Student: The target is a bacterial thiamine-binding protein domain-containing protein, with this sequence: MMVVAEISAFPIGEGESLSEPVAEVVKIIKESGLNYQIGAMATTVEGEWDQIIELFTRCRNKLIESSNRVYMSLKTDERKTETHGIAHKIKAVEEKI

The starting binder is a nanobody: EVQLVESGGGVVQPGGSLRLSCAASGFTFGNYAMYWYRQAAGIERELIAYILALGGTTYVDSVKGRFTISRDNSENTMYLQMNSLRAEDTGLYYCARYRSGELVSYESPEDRYHWGQGTLVTVSS

A model of the two together, with the target as the first chain:
């Protein structure tokens, strides 16, 4: 069953440059073996629930290596159908506007 | 280029054991979940088991307790240890990896994977 998820993750408390930690998180997602779409505020992925949770954990593990405080969010949209996914969700909206 | 090569198939009697291997190249193996599928004659490929990048494993009910999936990231190889084999385990066994990318559309679930060529397992008396 395909899950569409939105991942946002970054360190908190240093304030100076977030670009390097955020880039490392995006790199982990790009190299995760999952289909993805990078957005301005978060990255969308699709995969099995277990894969999404493992990916989210990898993002957390990377940030906690160098940061005392990490802020993360995960949003999921899960449907029992083979027509679920990032591309499908975008196309469905585009066809109604 | 992504390559997956299965080996270890053969003919075995019911109750016997086989160990399948999937040699991988062309990608960073340790970053990917890896899958075993099988295909009996006249049936679509069915998922058997998968192993996540960090080592978590999932099995379908029909093979739980009999099959063990594992990986050796230093050798870029995934394994399937098959014990207590049954006639219904006969089929072509494939290893697979998701086709990753940005905003890729697939027509069918099988199009989501890179597939190996398969290795044949025959369980017969």
């Amino acid at each position: 069953m395909m899950v569409v998820a939105e991942i946002s993750a970054f360190p908190i408390g240093e304030g100076e440059s977030l670009s390097e930690p955020v880039a490392e998180v995006v790199k982990i997602i790009k190299e995760s073996g999952l289909n993805y779409q990078i957005g301005a505020m978060a990255t969308t992925v699709e995969g099995e629930w277990d894969q999404i949770i493992e990916l989210f954990t990898r993002c957390r593990n990377k940030l906690i290596e160098s940061s005392n405080r990490v802020y993360m969010s995960l949003k999921t949209d899960e449907r029992k159908t083979e027509t679920h996914g990032i591309a499908h969700k975008i196309k469905a909206v585009e066809e109604k506007i | 280029e992504v390559q997956l090569v299965e080996s270890g198939g053969g003919v075995v009697q019911p109750g016997g054991s086989l160990r399948l291997s999937c040699a991988a190249s062309g990608f960073t193996f340790g970053n990917y979940a890896m899958y075993w599928y099988r295909q009996a004659a006249g049936i679509e490929r069915e998922l058997i088991a998968y192993i996540l990048a960090l080592g978590g494993t999932t099995y379908v009910d029909s093979v739980k307790g009999r099959f063990t999936i594992s990986r050796d990231n230093s050798e870029n190889t995934m394994y399937l240890q098959m014990n207590s084999l049954r006639a219904e385990d006969t089929g072509l066994y494939y290893c697979a990896r998701y086709r990753s990318g940005e905003l890729v559309s697939y027509e069918s679930p099988e199009d989501r994977y890179h597939w190996g060529q398969g290795t044949l397992v025959t369980v017969s008396s």

Where do they meet?

Tutor: Nothing here has been made or tested, so structures and binding outcomes alike are predictions. Numbering is sequential along each chain, with no antibody scheme. The nanobody's CDR2 loop meets a target helix carrying Asp50, Gln51, Glu54 and Arg58. CDR3 follows the target's Gly33 to Asn35 loop into the strand from Tyr36 to Ile38, and CDR1 reaches both helix and loop. Each variant is compared with the parent sequence, meaning the best design so far.

Student: Which better describes the binder's Ser100Gly variant, stronger than the parent or weaker?

Tutor: Stronger, by prediction, and it becomes the parent sequence. Ser100 in CDR3 rests against target Gly33, whereas glycine forms a backbone-to-backbone hydrogen bond with it. Having no side chain probably lets the main chain adopt the necessary geometry. Elsewhere, binder Tyr32 gains contact with target Ser32, while binder Leu103 loses its packing with target Ile86 and Ala87.

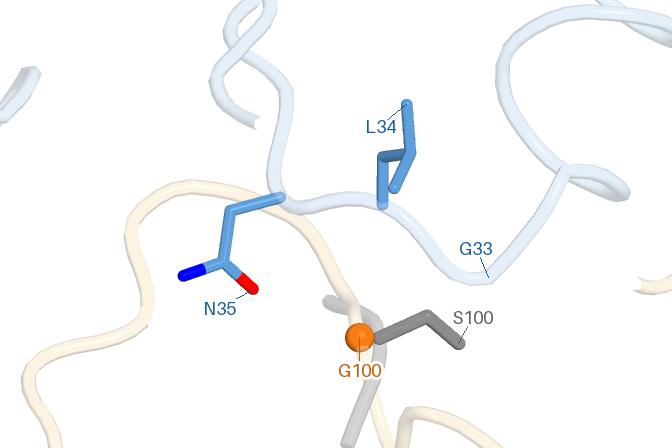
Ser100Gly, with the old side chain in gray, the new residue in orange, and target Gly33, Leu34 and Asn35 in blue. Here and below, any dashes link polar atoms that lie close in one sampled model; only those that persist from model to model count as bonds in the text.

Student: If Leu52Arg were built, would it beat the parent sequence?

Tutor: Probably not; it is predicted to fall far short. Leu52 in CDR2 lies against target Asp50, Gln51 and Glu54. Those acids might seem to invite arginine, yet the variant has no reliable binding pose. I infer that leucine's fit matters more than complementary charge.

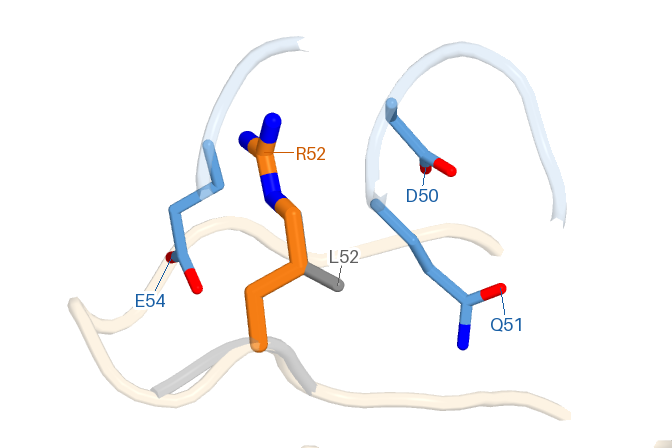
Leu52Arg overlaid on the parent's pose, beside target Asp50, Gln51 and Glu54.

Student: Is Asn31Arg likely to strengthen binding?

Tutor: No, it is expected to weaken it greatly. Asn31 in CDR1 hydrogen-bonds to target Glu31 and Arg58, and its backbone also bonds to Arg58. With arginine, no convincing complex emerges. A long, positive side chain may sit poorly so near the target's own arginine.

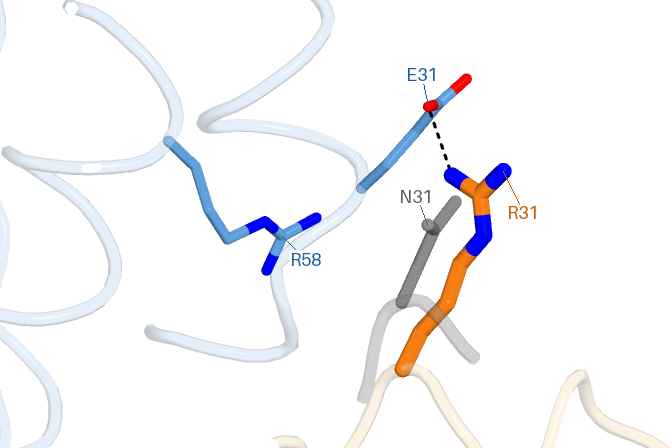
Asn31Arg with target Glu31 and Arg58.

Student: True or false: Leu52Phe alters binding very little.

Tutor: False; predicted binding deteriorates sharply. Leucine's packing against target Asp50, Gln51 and Glu54 gives way to an uncertain placement of the whole binder. Phenylalanine is also hydrophobic, so its larger, rigid ring is the likely difficulty.

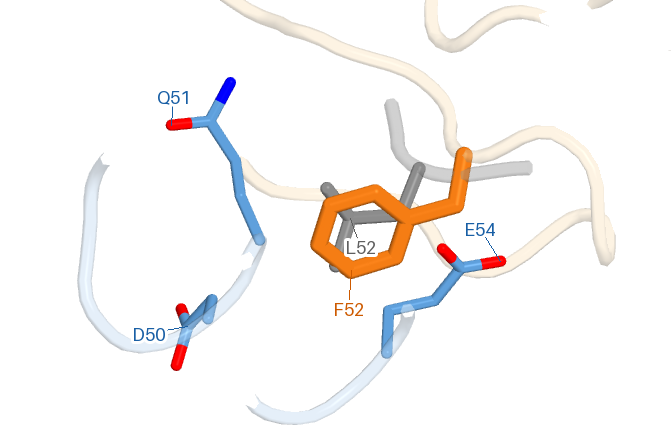
Leu52Phe with target Asp50, Gln51 and Glu54.

Student: Would you classify Tyr32Thr as affinity-enhancing, affinity-reducing or neutral?

Tutor: Affinity-enhancing in the predictions, and the change is carried forward. Tyr32 in CDR1 covers target Glu31, Ser32 and Gly33 and hydrogen-bonds to the Glu31 backbone. Threonine bonds to the backbone of target Ser32 instead. The smaller residue may let its neighbours settle: binder Asn31, Tyr98 and Leu103 gain packing with target Glu31, Met2 and Ile86 respectively, though binder Val104 loses its packing with target Asn35.

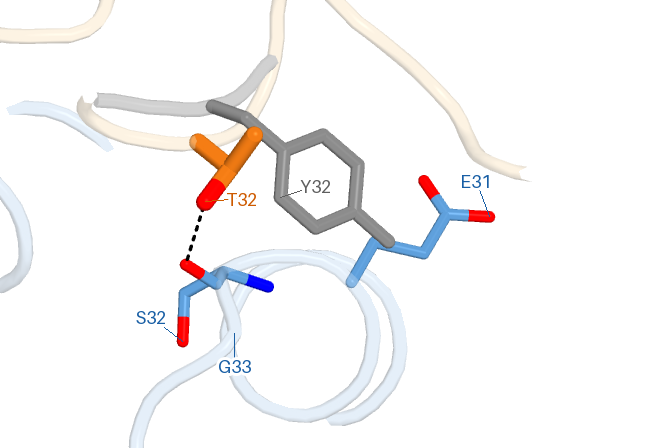
Tyr32Thr with target Glu31, Ser32 and Gly33.

Student: Is Leu54Gly a stronger or a weaker binder than this new parent?

Tutor: A much weaker one, as modelled. Leu54 in CDR2 leans on target Glu54 and Arg58 while its backbone bonds to Glu54. Glycine could in principle keep that bond, but the variant finds no dependable pose. Lost packing and a looser loop could both contribute.

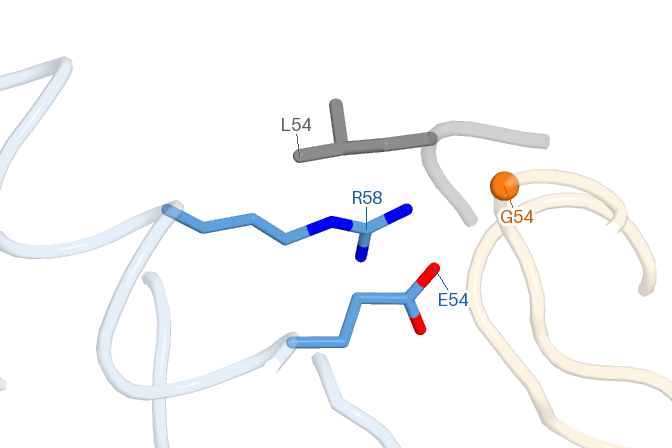
Leu54Gly with target Glu54 and Arg58.

Student: Assuming Leu103Ile were made, would it outdo the parent?

Tutor: Probably not; its predicted binding is far poorer. Both residues, in CDR3, pair backbones with target Tyr36 and touch target Gln37. Isoleucine loses contact with target Ile86, and binder Tyr98 loses target Met2. These modest differences hardly explain so large a drop, although branching next to the backbone might strain the loop.

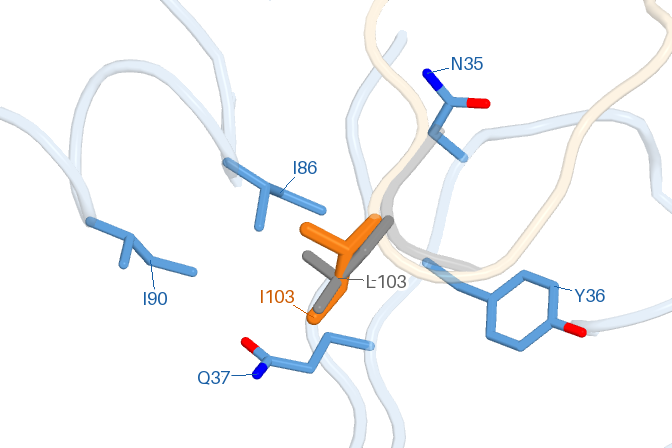
Leu103Ile with target Asn35, Tyr36, Gln37, Ile86 and Ile90.

Student: Are Asn31Lys, Leu103Gly and Val104Ala together likely to strengthen binding?

Tutor: No, they are predicted to weaken it. Lys31 forms a salt bridge with target Glu31 but gives up asparagine's side-chain bond and packing with target Arg58. Gly103 loses packing with target Gln37 and Ile86. All three positions keep their backbone bonds, including that of Ala104 to target Asn35. Other contacts shift in both directions, and no single change can be blamed.

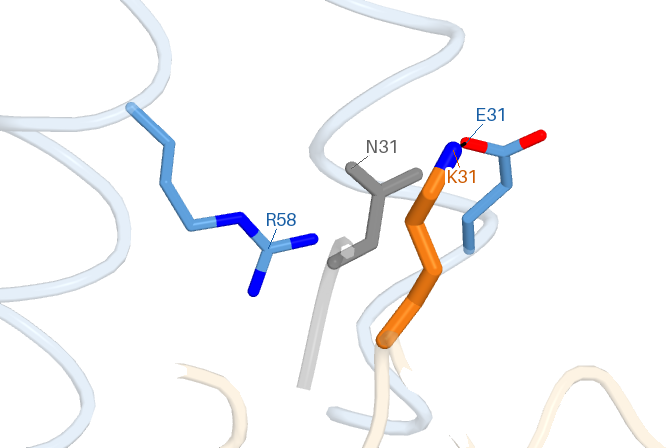
Asn31Lys with target Glu31 and Arg58.

Student: True or false: Leu52Ile makes little difference to binding.

Tutor: False; computed binding is far worse, with no trustworthy pose. Isoleucine matches leucine in size and differs in where it branches. That suggests the surface formed by target Asp50, Gln51 and Glu54 is selective for shape.

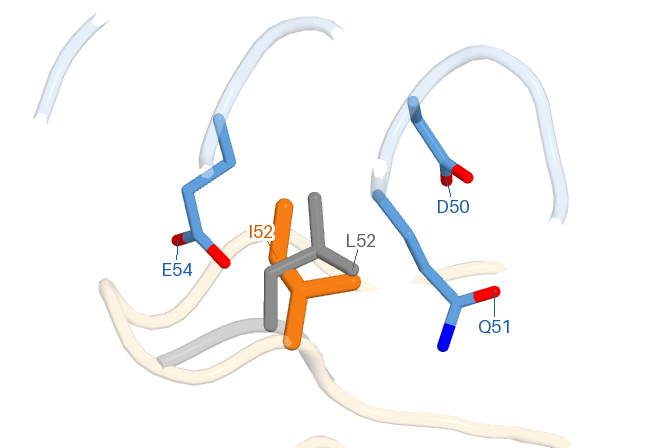
Leu52Ile with target Asp50, Gln51 and Glu54.

Student: Does Arg99Leu count as enhancing affinity, reducing it or neutral?

Tutor: Reducing it, according to the prediction. Arg99 in CDR3 only grazes target Gly33, and leucine only brushes Gly33 and Asn35. Binder Tyr98 loses contact with target Met2, but the direct contacts offer little explanation.

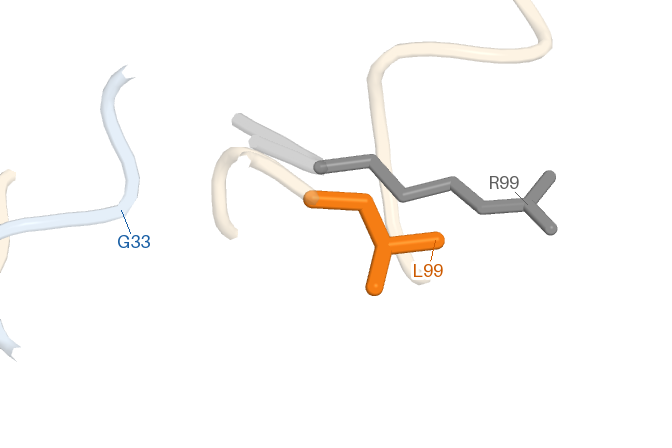
Arg99Leu with target Gly33.

Student: Which describes Arg112His better, stronger or weaker than the parent sequence?

Tutor: Weaker, as predicted. Arg112 in CDR3 lies against target Met2, whereas histidine makes no lasting contact with the target, perhaps because it is too short. Binder Val104 regains packing with target Asn35, apparently without making up the difference.

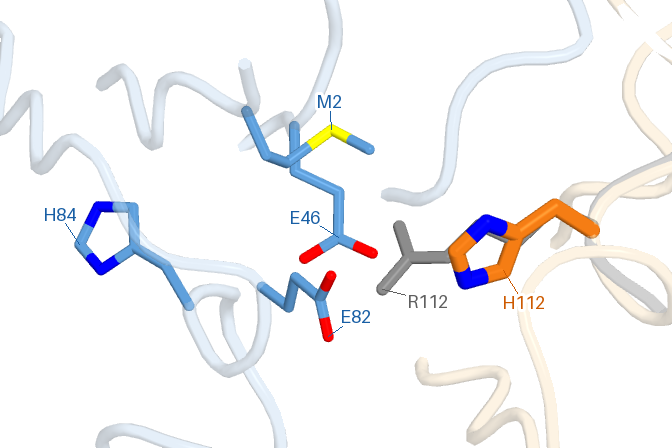
Arg112His with target Met2, Glu46, Glu82 and His84.

Student: Would Gly100Lys, if built, bind better than the parent?

Tutor: Probably not; it is expected to trail far behind. Gly100 makes the backbone bond to target Gly33, and with lysine the binder cannot be placed with any certainty. That close approach seems to leave little room for a long side chain.

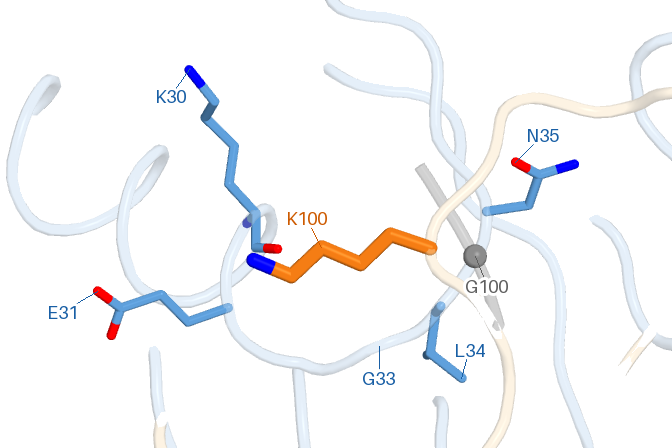
Gly100Lys overlaid on the parent's pose, with target Lys30, Glu31, Gly33, Leu34 and Asn35.

Student: Is combining Thr32Ser, Tyr98Gly and Leu103Gly likely to strengthen binding?

Tutor: Yes, predicted binding improves, and all three enter the parent sequence. Binder Ser32 bonds to the backbone of target Glu31, where threonine uses that of target Ser32. Gly98 gives up tyrosine's packing with target Met2, Gly33 and Leu34, and just skims Gly33. Gly103 loses target Gln37 and Ile86 but stays paired with the Tyr36 backbone.

Meanwhile, binder Arg97 gains a hydrogen bond to the backbone of target Glu31, and binder Glu102 gains a bond and packing with target Gln37. Removing bulk may let CDR3 reseat itself, but the credit belongs to the combination. Leu103Gly, after all, also appears in a variant that loses.

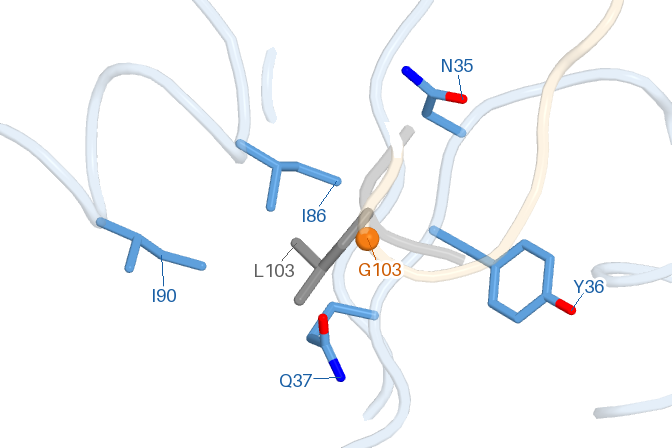
Leu103Gly with target Asn35, Tyr36, Gln37, Ile86 and Ile90.

Student: True or false: against this parent, Leu52Tyr leaves binding much the same.

Tutor: False; modelled binding falls steeply. Tyrosine still touches target Asp50, Gln51 and Glu54, but the binder shifts. Its Tyr50 loses both bond and packing with target Asp50, and its Ser32 loses the bond to target Glu31. The ring appears to fit only by displacing other contacts.

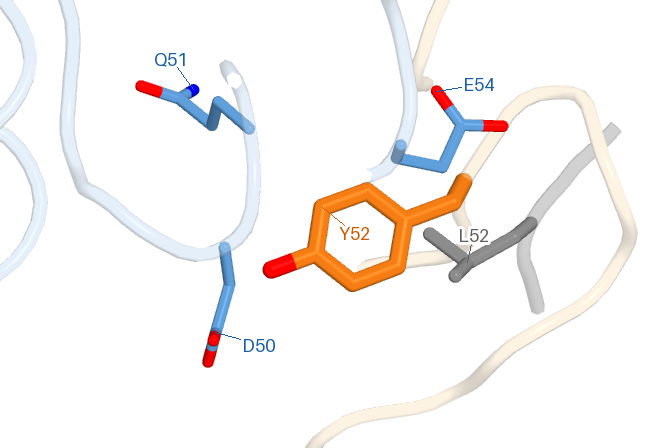
Leu52Tyr with target Asp50, Gln51 and Glu54.

Student: How would you classify the variant with Tyr35Leu, Ala53Arg and Arg99Asn?

Tutor: As strongly affinity-reducing in the predictions, with no credible bound arrangement. In the parent, Tyr35 in CDR1 hydrogen-bonds to target Gln51, Ala53 in CDR2 sits against target Arg58 with its backbone bonded to Glu54, and Arg99 scarcely reaches target Gly33. Losing the tyrosine hydroxyl or putting arginine beside arginine could each hurt, but their effects cannot be separated here.

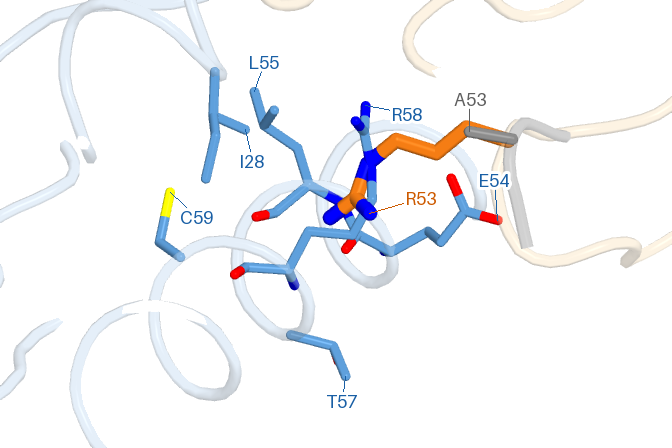
Ala53Arg overlaid on the parent's pose, with target Ile28, Glu54, Leu55, Thr57, Arg58 and Cys59.

Student: Does Ala53Lys alone give a stronger binder or a weaker one?

Tutor: A far weaker one, by prediction. Alanine's close contact with target Glu54 and Arg58 gives way to no well-defined pose. Lysine may be too large for the space, and Arg58 may repel its charge.

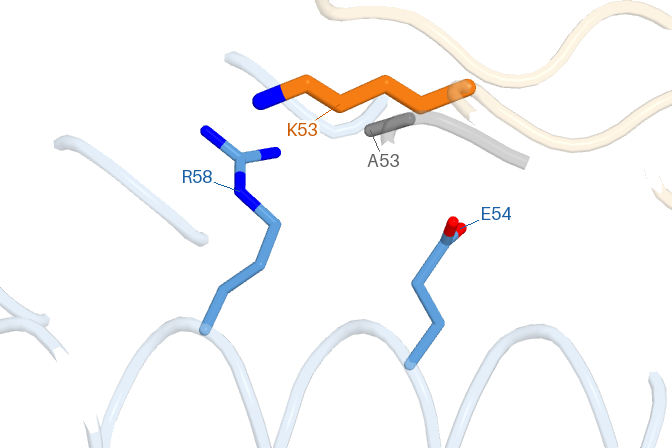
Ala53Lys with target Glu54 and Arg58.

Student: Supposing Gly100Thr were built, would it beat the parent sequence?

Tutor: Probably not; it is computed to bind much less well. Threonine bonds to the backbones of target Lys30 and Gly33 and touches Lys30 and Tyr36, but glycine's backbone-to-backbone bond with Gly33 disappears. Binder Gly101 and Tyr106 also lose bonds to target Asn35, and binder Ser32 loses its bond to target Glu31. A side chain here seems to disturb the surrounding network.

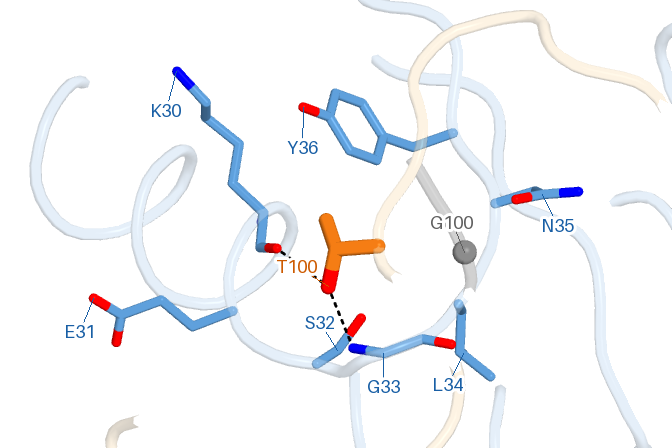
Gly100Thr with the target stretch from Lys30 to Tyr36.

Student: Which design is best overall?

Tutor: The one carrying Tyr32Ser, Tyr98Gly, Ser100Gly and Leu103Gly relative to the start. It is predicted to bind far better than the starting nanobody, with moderate confidence in its modelled interface. Its sequence is: EVQLVESGGGVVQPGGSLRLSCAASGFTFGNSAMYWYRQAAGIERELIAYILALGGTTYVDSVKGRFTISRDNSENTMYLQMNSLRAEDTGLYYCARGRGGEGVSYESPEDRYHWGQGTLVTVSS

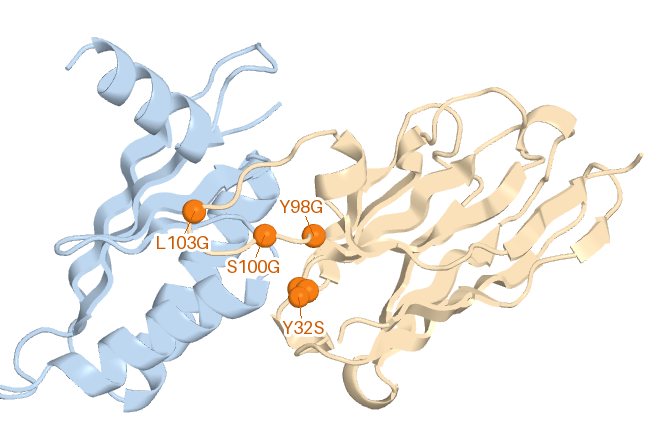
The whole final complex, with the target in pale blue, the binder in pale orange and the side chains that differ from the start as orange spheres.

Student: What does this target want from a binder?

Tutor: Against the target helix, the predictions favor closely fitting nonpolar side chains: leucine at binder position 52, alanine at 53 and leucine at 54, the last two offering their backbones to target Glu54. Polar groups surround them, with binder Tyr50 and Thr58 bonding to target Asp50 and binder Tyr35 to target Gln51, though no variant isolates those contributions. In CDR1, they favor Asn31 spanning target Glu31 and Arg58, and a small hydroxyl-bearing residue at 32.

Along the target's loop and strand, they favor backbone hydrogen bonding from binder positions 100 to 104, especially with glycine at 100, while Glu102 reaches target Gln37 and Ile38. Glycines at 98 and 103 are supported only together with binder Ser32. Arginine is preferred at 99 and 112 over the replacements tried, although neither is a steady contact in the final complex.

The changes to avoid in the binder are long positive side chains at 31, 52 or 53, rings or altered branching at 52, glycine at 54, isoleucine at 103, and an added side chain at 100.